Fitting a minibinder to a bacterial pyrophosphokinase

The target was 2-amino-4-hydroxy-6-hydroxymethyldihydropteridine pyrophosphokinase, a bacterial enzyme of folate synthesis.

Target sequence: MKNRVFIGIGSNVGDRIKNCIDGIKAIARDRRACIRSASSFYLTSPVSEITQEDFVNCAISIDWDDTAFELLHLLNGIEAGMGRMRSIKDGPRIIDLDILLFGDAVIDEASLTVPHPELHRRKFAIVPCIEIEEGIVHPSYNKPLKEFLPHINDSQKIVLLKDRKEVPDFN

Starting minibinder, 79 residues: NRLIKASELTEEQLKVYQELMELAGSNVEDDEIERKYSEDQLQLFINVVDYILDKGDNEFFLEARERMEKILEEKRRKR

Folding the sequences together gives this model.
Amino acid sequence: MKNRVFIGIGSNVGDRIKNCIDGIKAIARDRRACIRSASSFYLTSPVSEITQEDFVNCAISIDWDDTAFELLHLLNGIEAGMGRMRSIKDGPRIIDLDILLFGDAVIDEASLTVPHPELHRRKFAIVPCIEIEEGIVHPSYNKPLKEFLPHINDSQKIVLLKDRKEVPDFN
Amino acid sequence: NRLIKASELTEEQLKVYQELMELAGSNVEDDEIERKYSEDQLQLFINVVDYILDKGDNEFFLEARERMEKILEEKRRKR
């Protein structure tokens, strides 16, 4: 049975848009995944106090025909592999790929927390998700994601960078 | 080759697999990896990556597999 999954994608080094696109394409190569929608690309401020370049963030929705743990394994491998292709020893990670939502599942295990534990506190994760599905609900809080937005610190800046109409078809 | 899902790994095995995946993308010398990891750990890595490669052509996993296979072959040759 296929699961409706939302994956957050982010990059703050190099060609950030290309990195996000490459990460999505790597997910799409797996026969268990079918890309259903992609959000616009957003320029977002880093949440860390460490000085960094701004992120490019987006989200995708996919149909996934395996467990959340198998998806985590795939995403971790893509993250590691993309860092390998840049060959930067101990450098910043090229791509972040996060499971934001996995259907209505609530998972709280040492290796995997679903929904993502920071989802409801991060504009750069919420905004792309509600762009794809406006009424999307956080299953742990039983509350639409959009209802968390007023409570998030105004210091989290988010600006439309590339409209979803300009994003490639990943299928 | 035996295909192994990541979900079948013990916590310790998963940690080793994740370390090897990170190292596969790094500039760490192959000799260092060879000294640190056993034949069984390298074979486990290959089996898990082979499950992913059975699901689709992914250059990141293929390159990781090739690197660790080379190290495993060298380790076996020295045995």

The site centered on a target helix carrying E70, H73, L74, G77, I78, A80, G81 and M82, bordered by charged residues including R29, R31, R32, D66 and R84. Nothing was tested at the bench: all structures and effects on binding were model predictions. Each mutant was made from, and compared with, the best design so far, called the template.

The first mutant, D54E with N58H, was computed to be strongly unfavorable. Binder D54 had made a backbone hydrogen bond with target R31, while N58 grazed target A26 and I78. Both side chains grew and may have crowded this edge, but the mutant had no reliable pose in which to check.

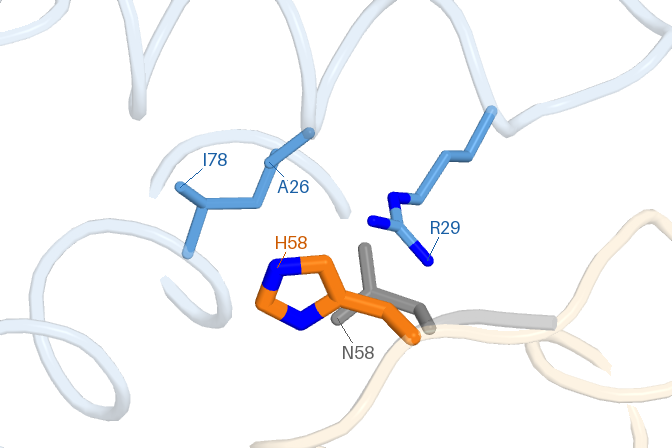
N58H overlaid on the earlier pose, with the old side chain gray, the new one orange and target A26, R29 and I78 blue. These views use one predicted model apiece and draw its polar contacts as dashes; the text follows the consensus of the predictions, so the two can differ.

With E22Q and I52F, the modelled interface improved greatly. Binder position 22 gave up a salt bridge to target R93 and merely brushed A80, and binder Y51 lost its hydrogen bond to target D66. However, where I52 had hardly reached the target, F52 packed against H73 and L74, and binder L14 also settled on H73. The added packing probably outweighed the lost polar contacts, though neither substitution was tested alone. This mutant became the template.

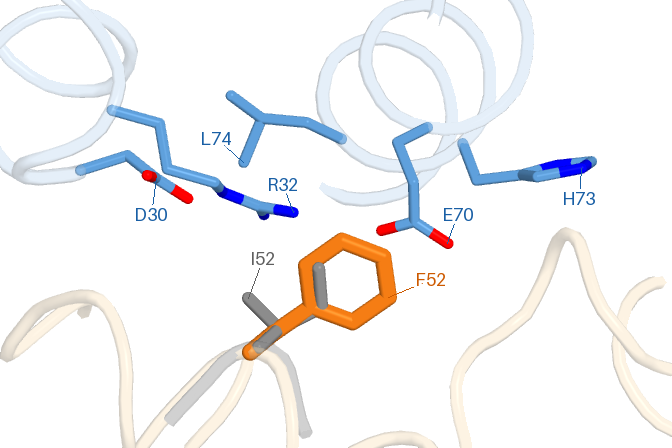
I52F beside target R32, E70, H73 and L74.

M21G made the modelled interface deteriorate sharply. The methionine had covered target G77 and A80, and without it the binder could not be placed with confidence. Such small target residues leave room for a long side chain to lie against their helix. Glycine offers nothing to fill that room and may also have loosened the binder's first helix.

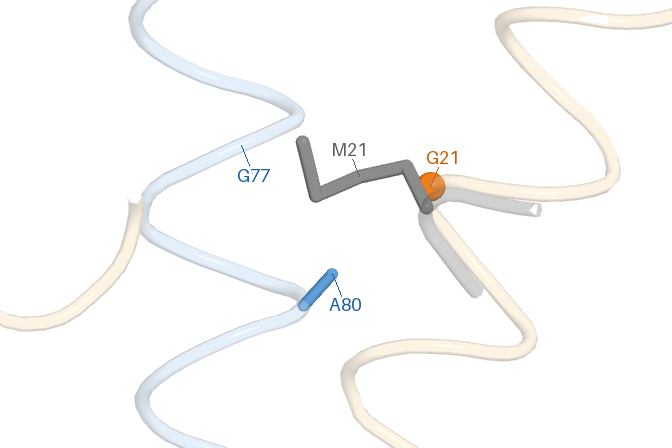
M21G opposite target G77 and A80.

G25F was computed to be favorable. The glycine had only skimmed target A80, G83 and R84, whereas the phenylalanine lay on A80 and G81, and binder M21 gave up its own contact with A80. A flat ring plausibly suits the exposed surface of an alanine and a glycine. F25 was carried forward.

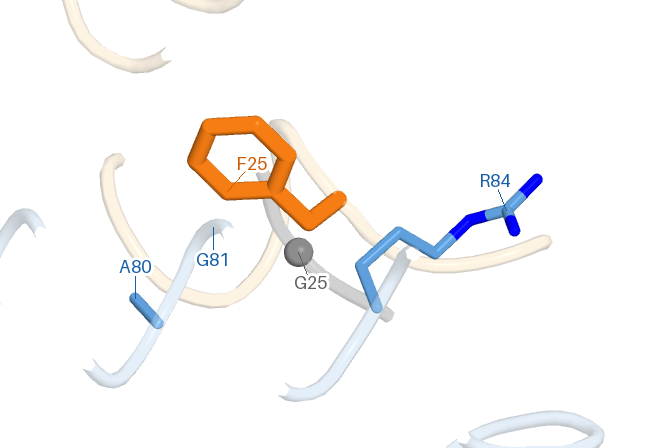
G25F with target A80, G81 and R84.

Combining A6D with F60R was computed to be highly unfavorable. Binder A6 had rested on target H73 and made a backbone hydrogen bond to E70, while F60 packed among target A26, I78, G81 and M82. No dependable pose remained. Both substitutions put charge where a nonpolar side chain had packed, so either could have been responsible.

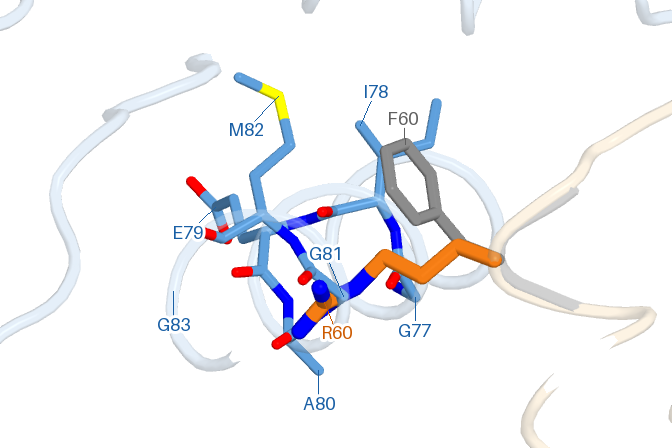
F60R overlaid on the earlier pose, near target I78, G81 and M82.

The modelled interface deteriorated severely with L14E and F25E. Binder L14 had packed against target H73, and F25 against A80 and G81. With two glutamates, the model found no convincing placement, perhaps because carboxylates are costly to remove from water and replace hydrophobic packing poorly.

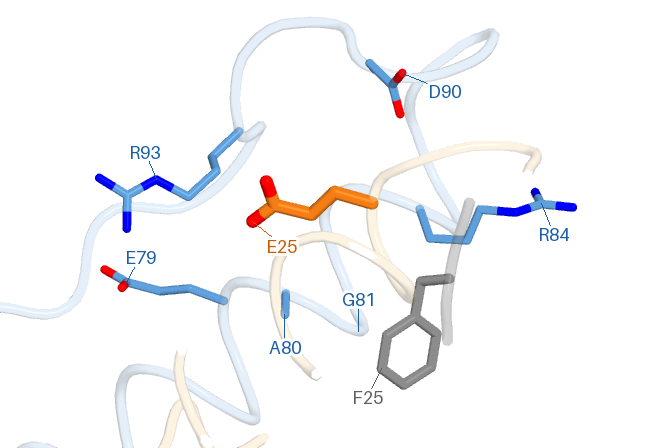
F25E overlaid on the earlier pose, near target A80, G81 and R84.

A6P was computed to be roughly neutral. In this binder loop, proline kept the contact with target H73 and packed against E70, but lost the backbone hydrogen bond to E70, as expected of a residue without an amide hydrogen. Among other shifts, binder K5 lost its salt bridge to target D66, and binder Y51 gained a hydrogen bond to target R32. Gains and losses apparently cancelled, and the template kept A6.

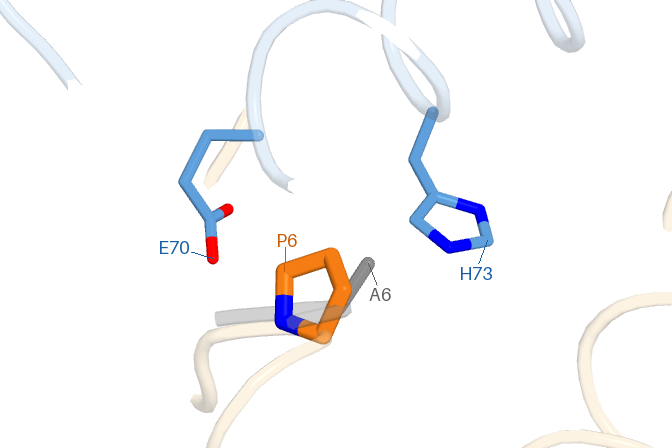
A6P next to target E70 and H73.

F25Q with K55I caused a large deterioration of the modelled interface, leaving no trustworthy pose. Binder F25 had covered target A80 and G81, while K55 lay along target R32 and shared a backbone-to-backbone hydrogen bond with R31. Losing the ring probably cost packing, and branched isoleucine may have disturbed the backbone pairing, but the effects could not be separated.

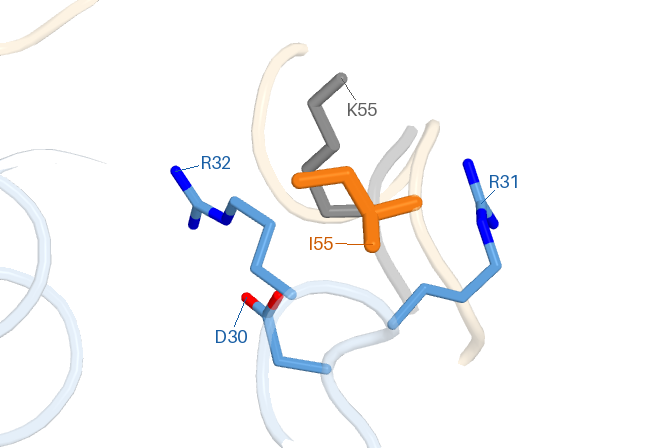
K55I overlaid on the earlier pose, by target D30, R31 and R32.

On its own, D54G was computed to be unfavorable. The backbone hydrogen bond to target R31 survived, and binder E63 regained a salt bridge to target R84, so the contacts did not explain the result. Glycine may have made the binder's third helix less stable.

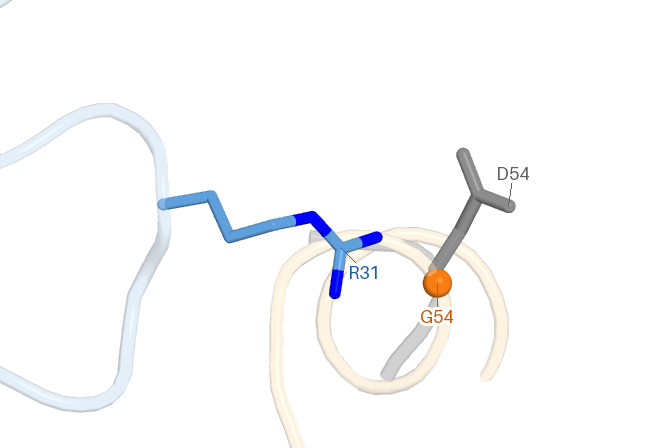
D54G beside target R31.

When E59P and F60Y were introduced together, the modelled interface improved. Binder E59 had lacked a steady partner, but P59 packed against target R29, and nearby binder D57 gained a backbone hydrogen bond to the same arginine. Y60 kept the contacts with target I78, G81 and M82, although both it and binder N58 lost contacts with target A26. Proline may have steadied the beginning of the fourth helix, but the gain belonged to the pair, and both entered the template.

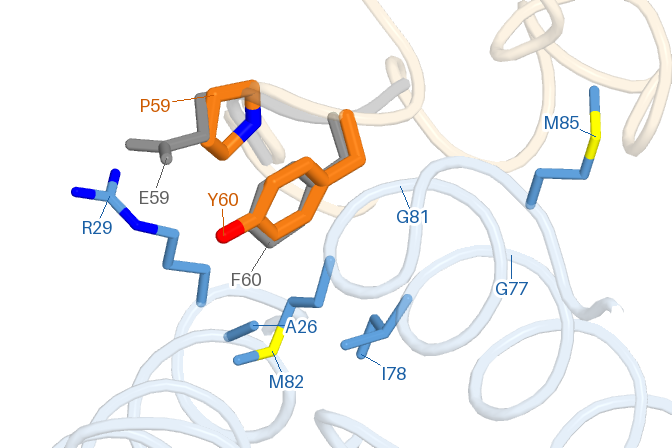
F60Y and E59P with target A26, R29, I78, G81 and M82.

The mutant carrying F52L and F61Y was computed to be very unfavorable. Leucine lost the ring's packing on target H73 and L74 and only grazed R32. Y61 still lay on target L74 and G77, and added hydrogen bonds to the backbone of H73 and L74. Those bonds seemingly could not repay the lost packing, the burial of a hydroxyl, or both.

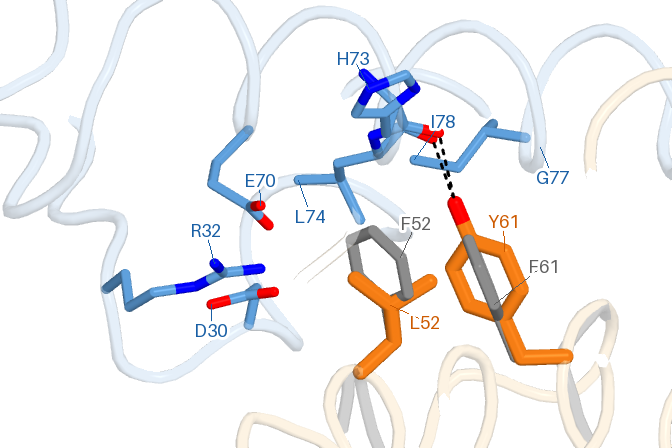
F61Y and F52L around target R32, H73, L74 and G77.

Y51W plus D54N made the modelled interface deteriorate greatly. Binder Y51 had lightly touched target R32, D66 and E70, and D54 had held its backbone bond to R31. The mutant's placement was too uncertain to read contacts from. Tryptophan may have been too bulky, or the negative charge near two target arginines may have mattered.

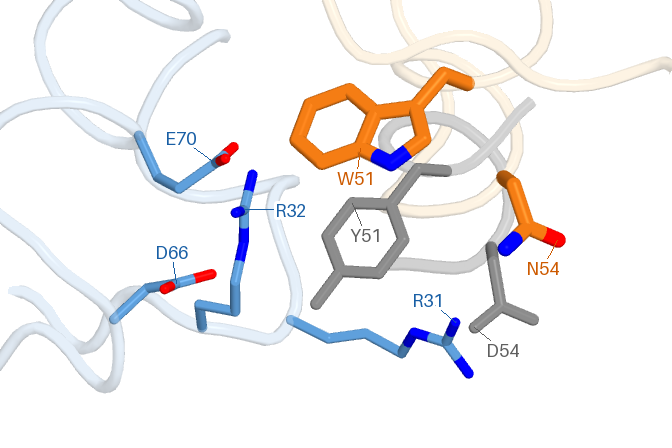
Y51W and D54N with target R31, R32, D66 and E70.

Y60Q and E63D together were computed to be strongly unfavorable, with no credible pose. Binder Y60 had covered target I78, G81 and M82, and E63 had paired with target R84. Glutamine lacks the ring's broad face, and aspartate has less reach than glutamate, so both contacts may have suffered.

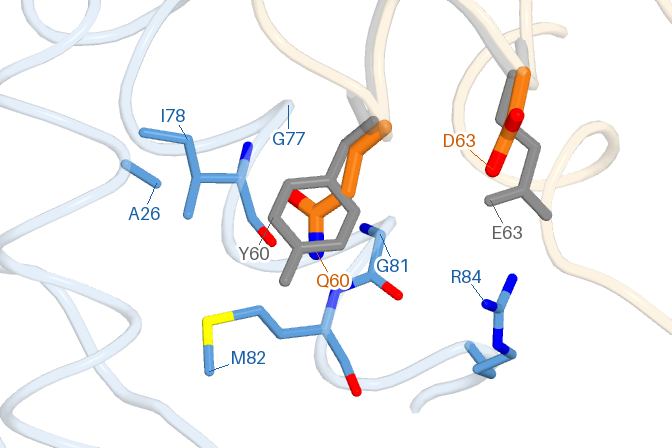
Y60Q and E63D overlaid on the earlier pose, near target I78, G81, M82 and R84.

After L14I and Y51F, the modelled interface deteriorated steeply. Binder L14 had leaned on target H73, while Y51 sat at the fringe near target R32, D66 and E70. Although both substitutions were conservative, the binder no longer had a well-defined position. Isoleucine's branching may have fitted the helix poorly, or the tyrosine hydroxyl may have suited its charged surroundings.

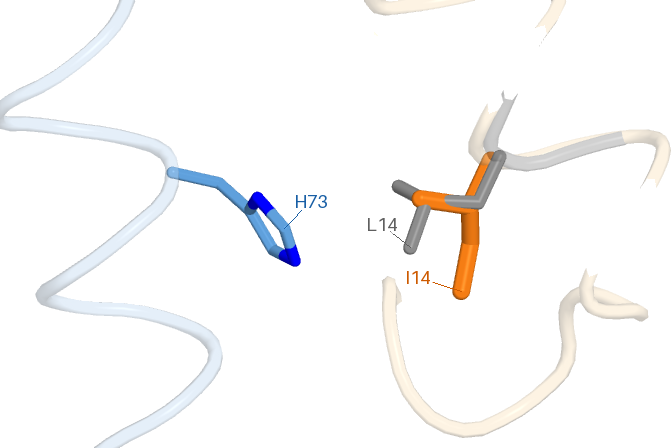
L14I overlaid on the earlier pose, beside target H73.

S7A with F25V was computed to be highly unfavorable. Binder S7 had packed against target F69 and E70 and hydrogen-bonded to E70 through both backbone and side chain, while F25 by now covered target A80, G81 and R84. The binder adopted a different pose, in which A7 had no steady contact and V25 just brushed target K18 and D22. Weakening two separate anchors probably cost it the original site.

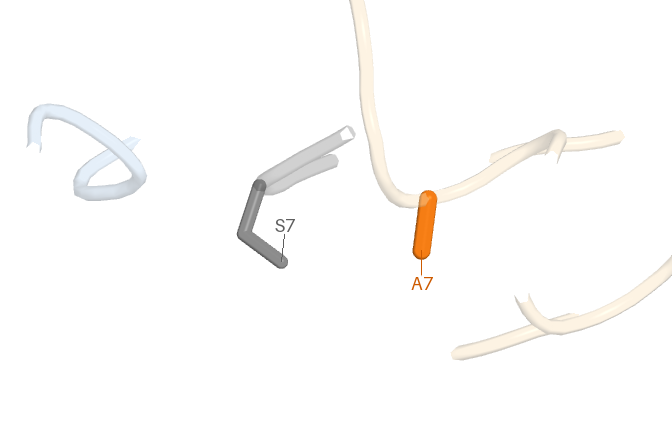
S7A with the old binder overlaid on the mutant's pose and no target residue near enough to draw.

S26V left the modelled interface essentially unchanged. Neither serine nor valine made a lasting target contact from this binder loop, which likely explains the indifference. The template retained S26.

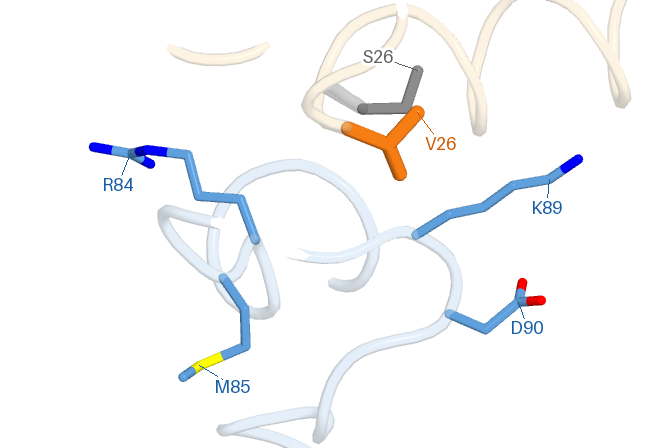
S26V with target R84, M85, K89 and D90.

The pair M21I and F52Y was computed to be unfavorable. Binder M21 had packed against target G77, but the shorter isoleucine scarcely reached G77 or A80. Y52 preserved the ring contacts with target H73 and L74. Lost reach at position 21 would agree with M21G, although a cost from the new hydroxyl could not be excluded.

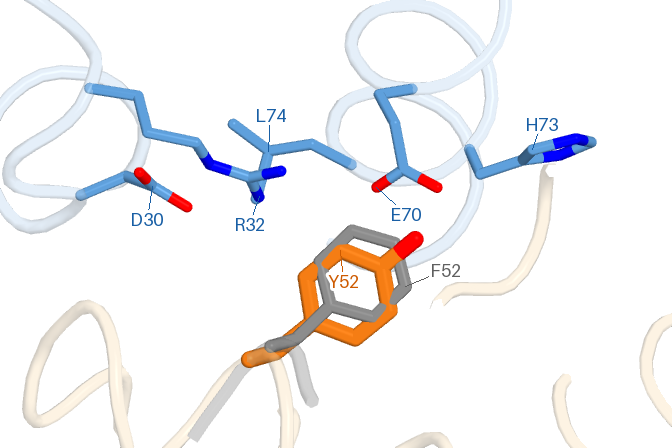
F52Y beside target R32, E70, H73 and L74.

With F25I and Y60L, the modelled interface deteriorated drastically. Between them, the two binder rings had covered target I78, A80, G81, M82 and R84. The mutant moved elsewhere, placing I25 on target K123 and L60 among target V127, I130, K146 and L149. Both replacements were hydrophobic, suggesting that ring shape or size mattered at one or both positions.

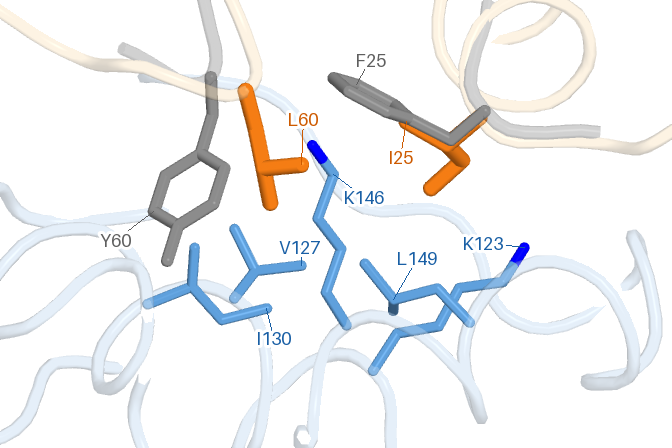
Y60L and F25I with the old binder overlaid on the mutant's pose, near target K123, V127, I130, K146 and L149.

The best design carried E22Q, G25F, I52F, E59P and F60Y. Its interface was confidently predicted and was computed to be far more favorable than that of the start.

Final sequence: NRLIKASELTEEQLKVYQELMQLAFSNVEDDEIERKYSEDQLQLFINVVDYFLDKGDNPYFLEARERMEKILEEKRRKR

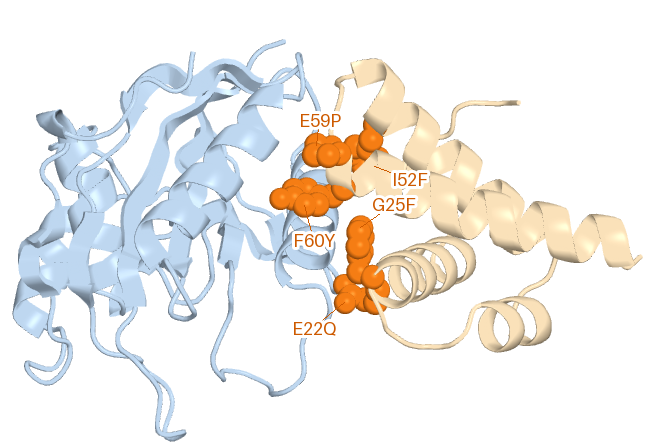
The final complex, with the target pale blue, the binder pale orange and side chains that differ from the start as orange spheres.

For this target, the predictions favored a binder that covered the helix from H73 to M82 with large, mostly aromatic side chains. That meant binder F52 on target H73 and L74, F61 on L74 and G77, Y60 on I78, G81 and M82, and F25 on A80 and G81. Binder L14 added to the cover of H73, and the long M21 reached G77.

Around that core, they favored largely polar anchors: binder A6 and S7 hydrogen-bonded to target E70, and D54 and K55 made backbone bonds with target R31. Binder K5, D57 and E63 formed salt bridges with target D66, R29 and R84 respectively, and P59 packed against R29.

The predictions argued against glycine at binder helix positions 21 and 54. On the less direct evidence of paired substitutions, they also argued against putting charge in the core, trading its rings for smaller side chains, adding a hydroxyl to F61 or removing the one on S7.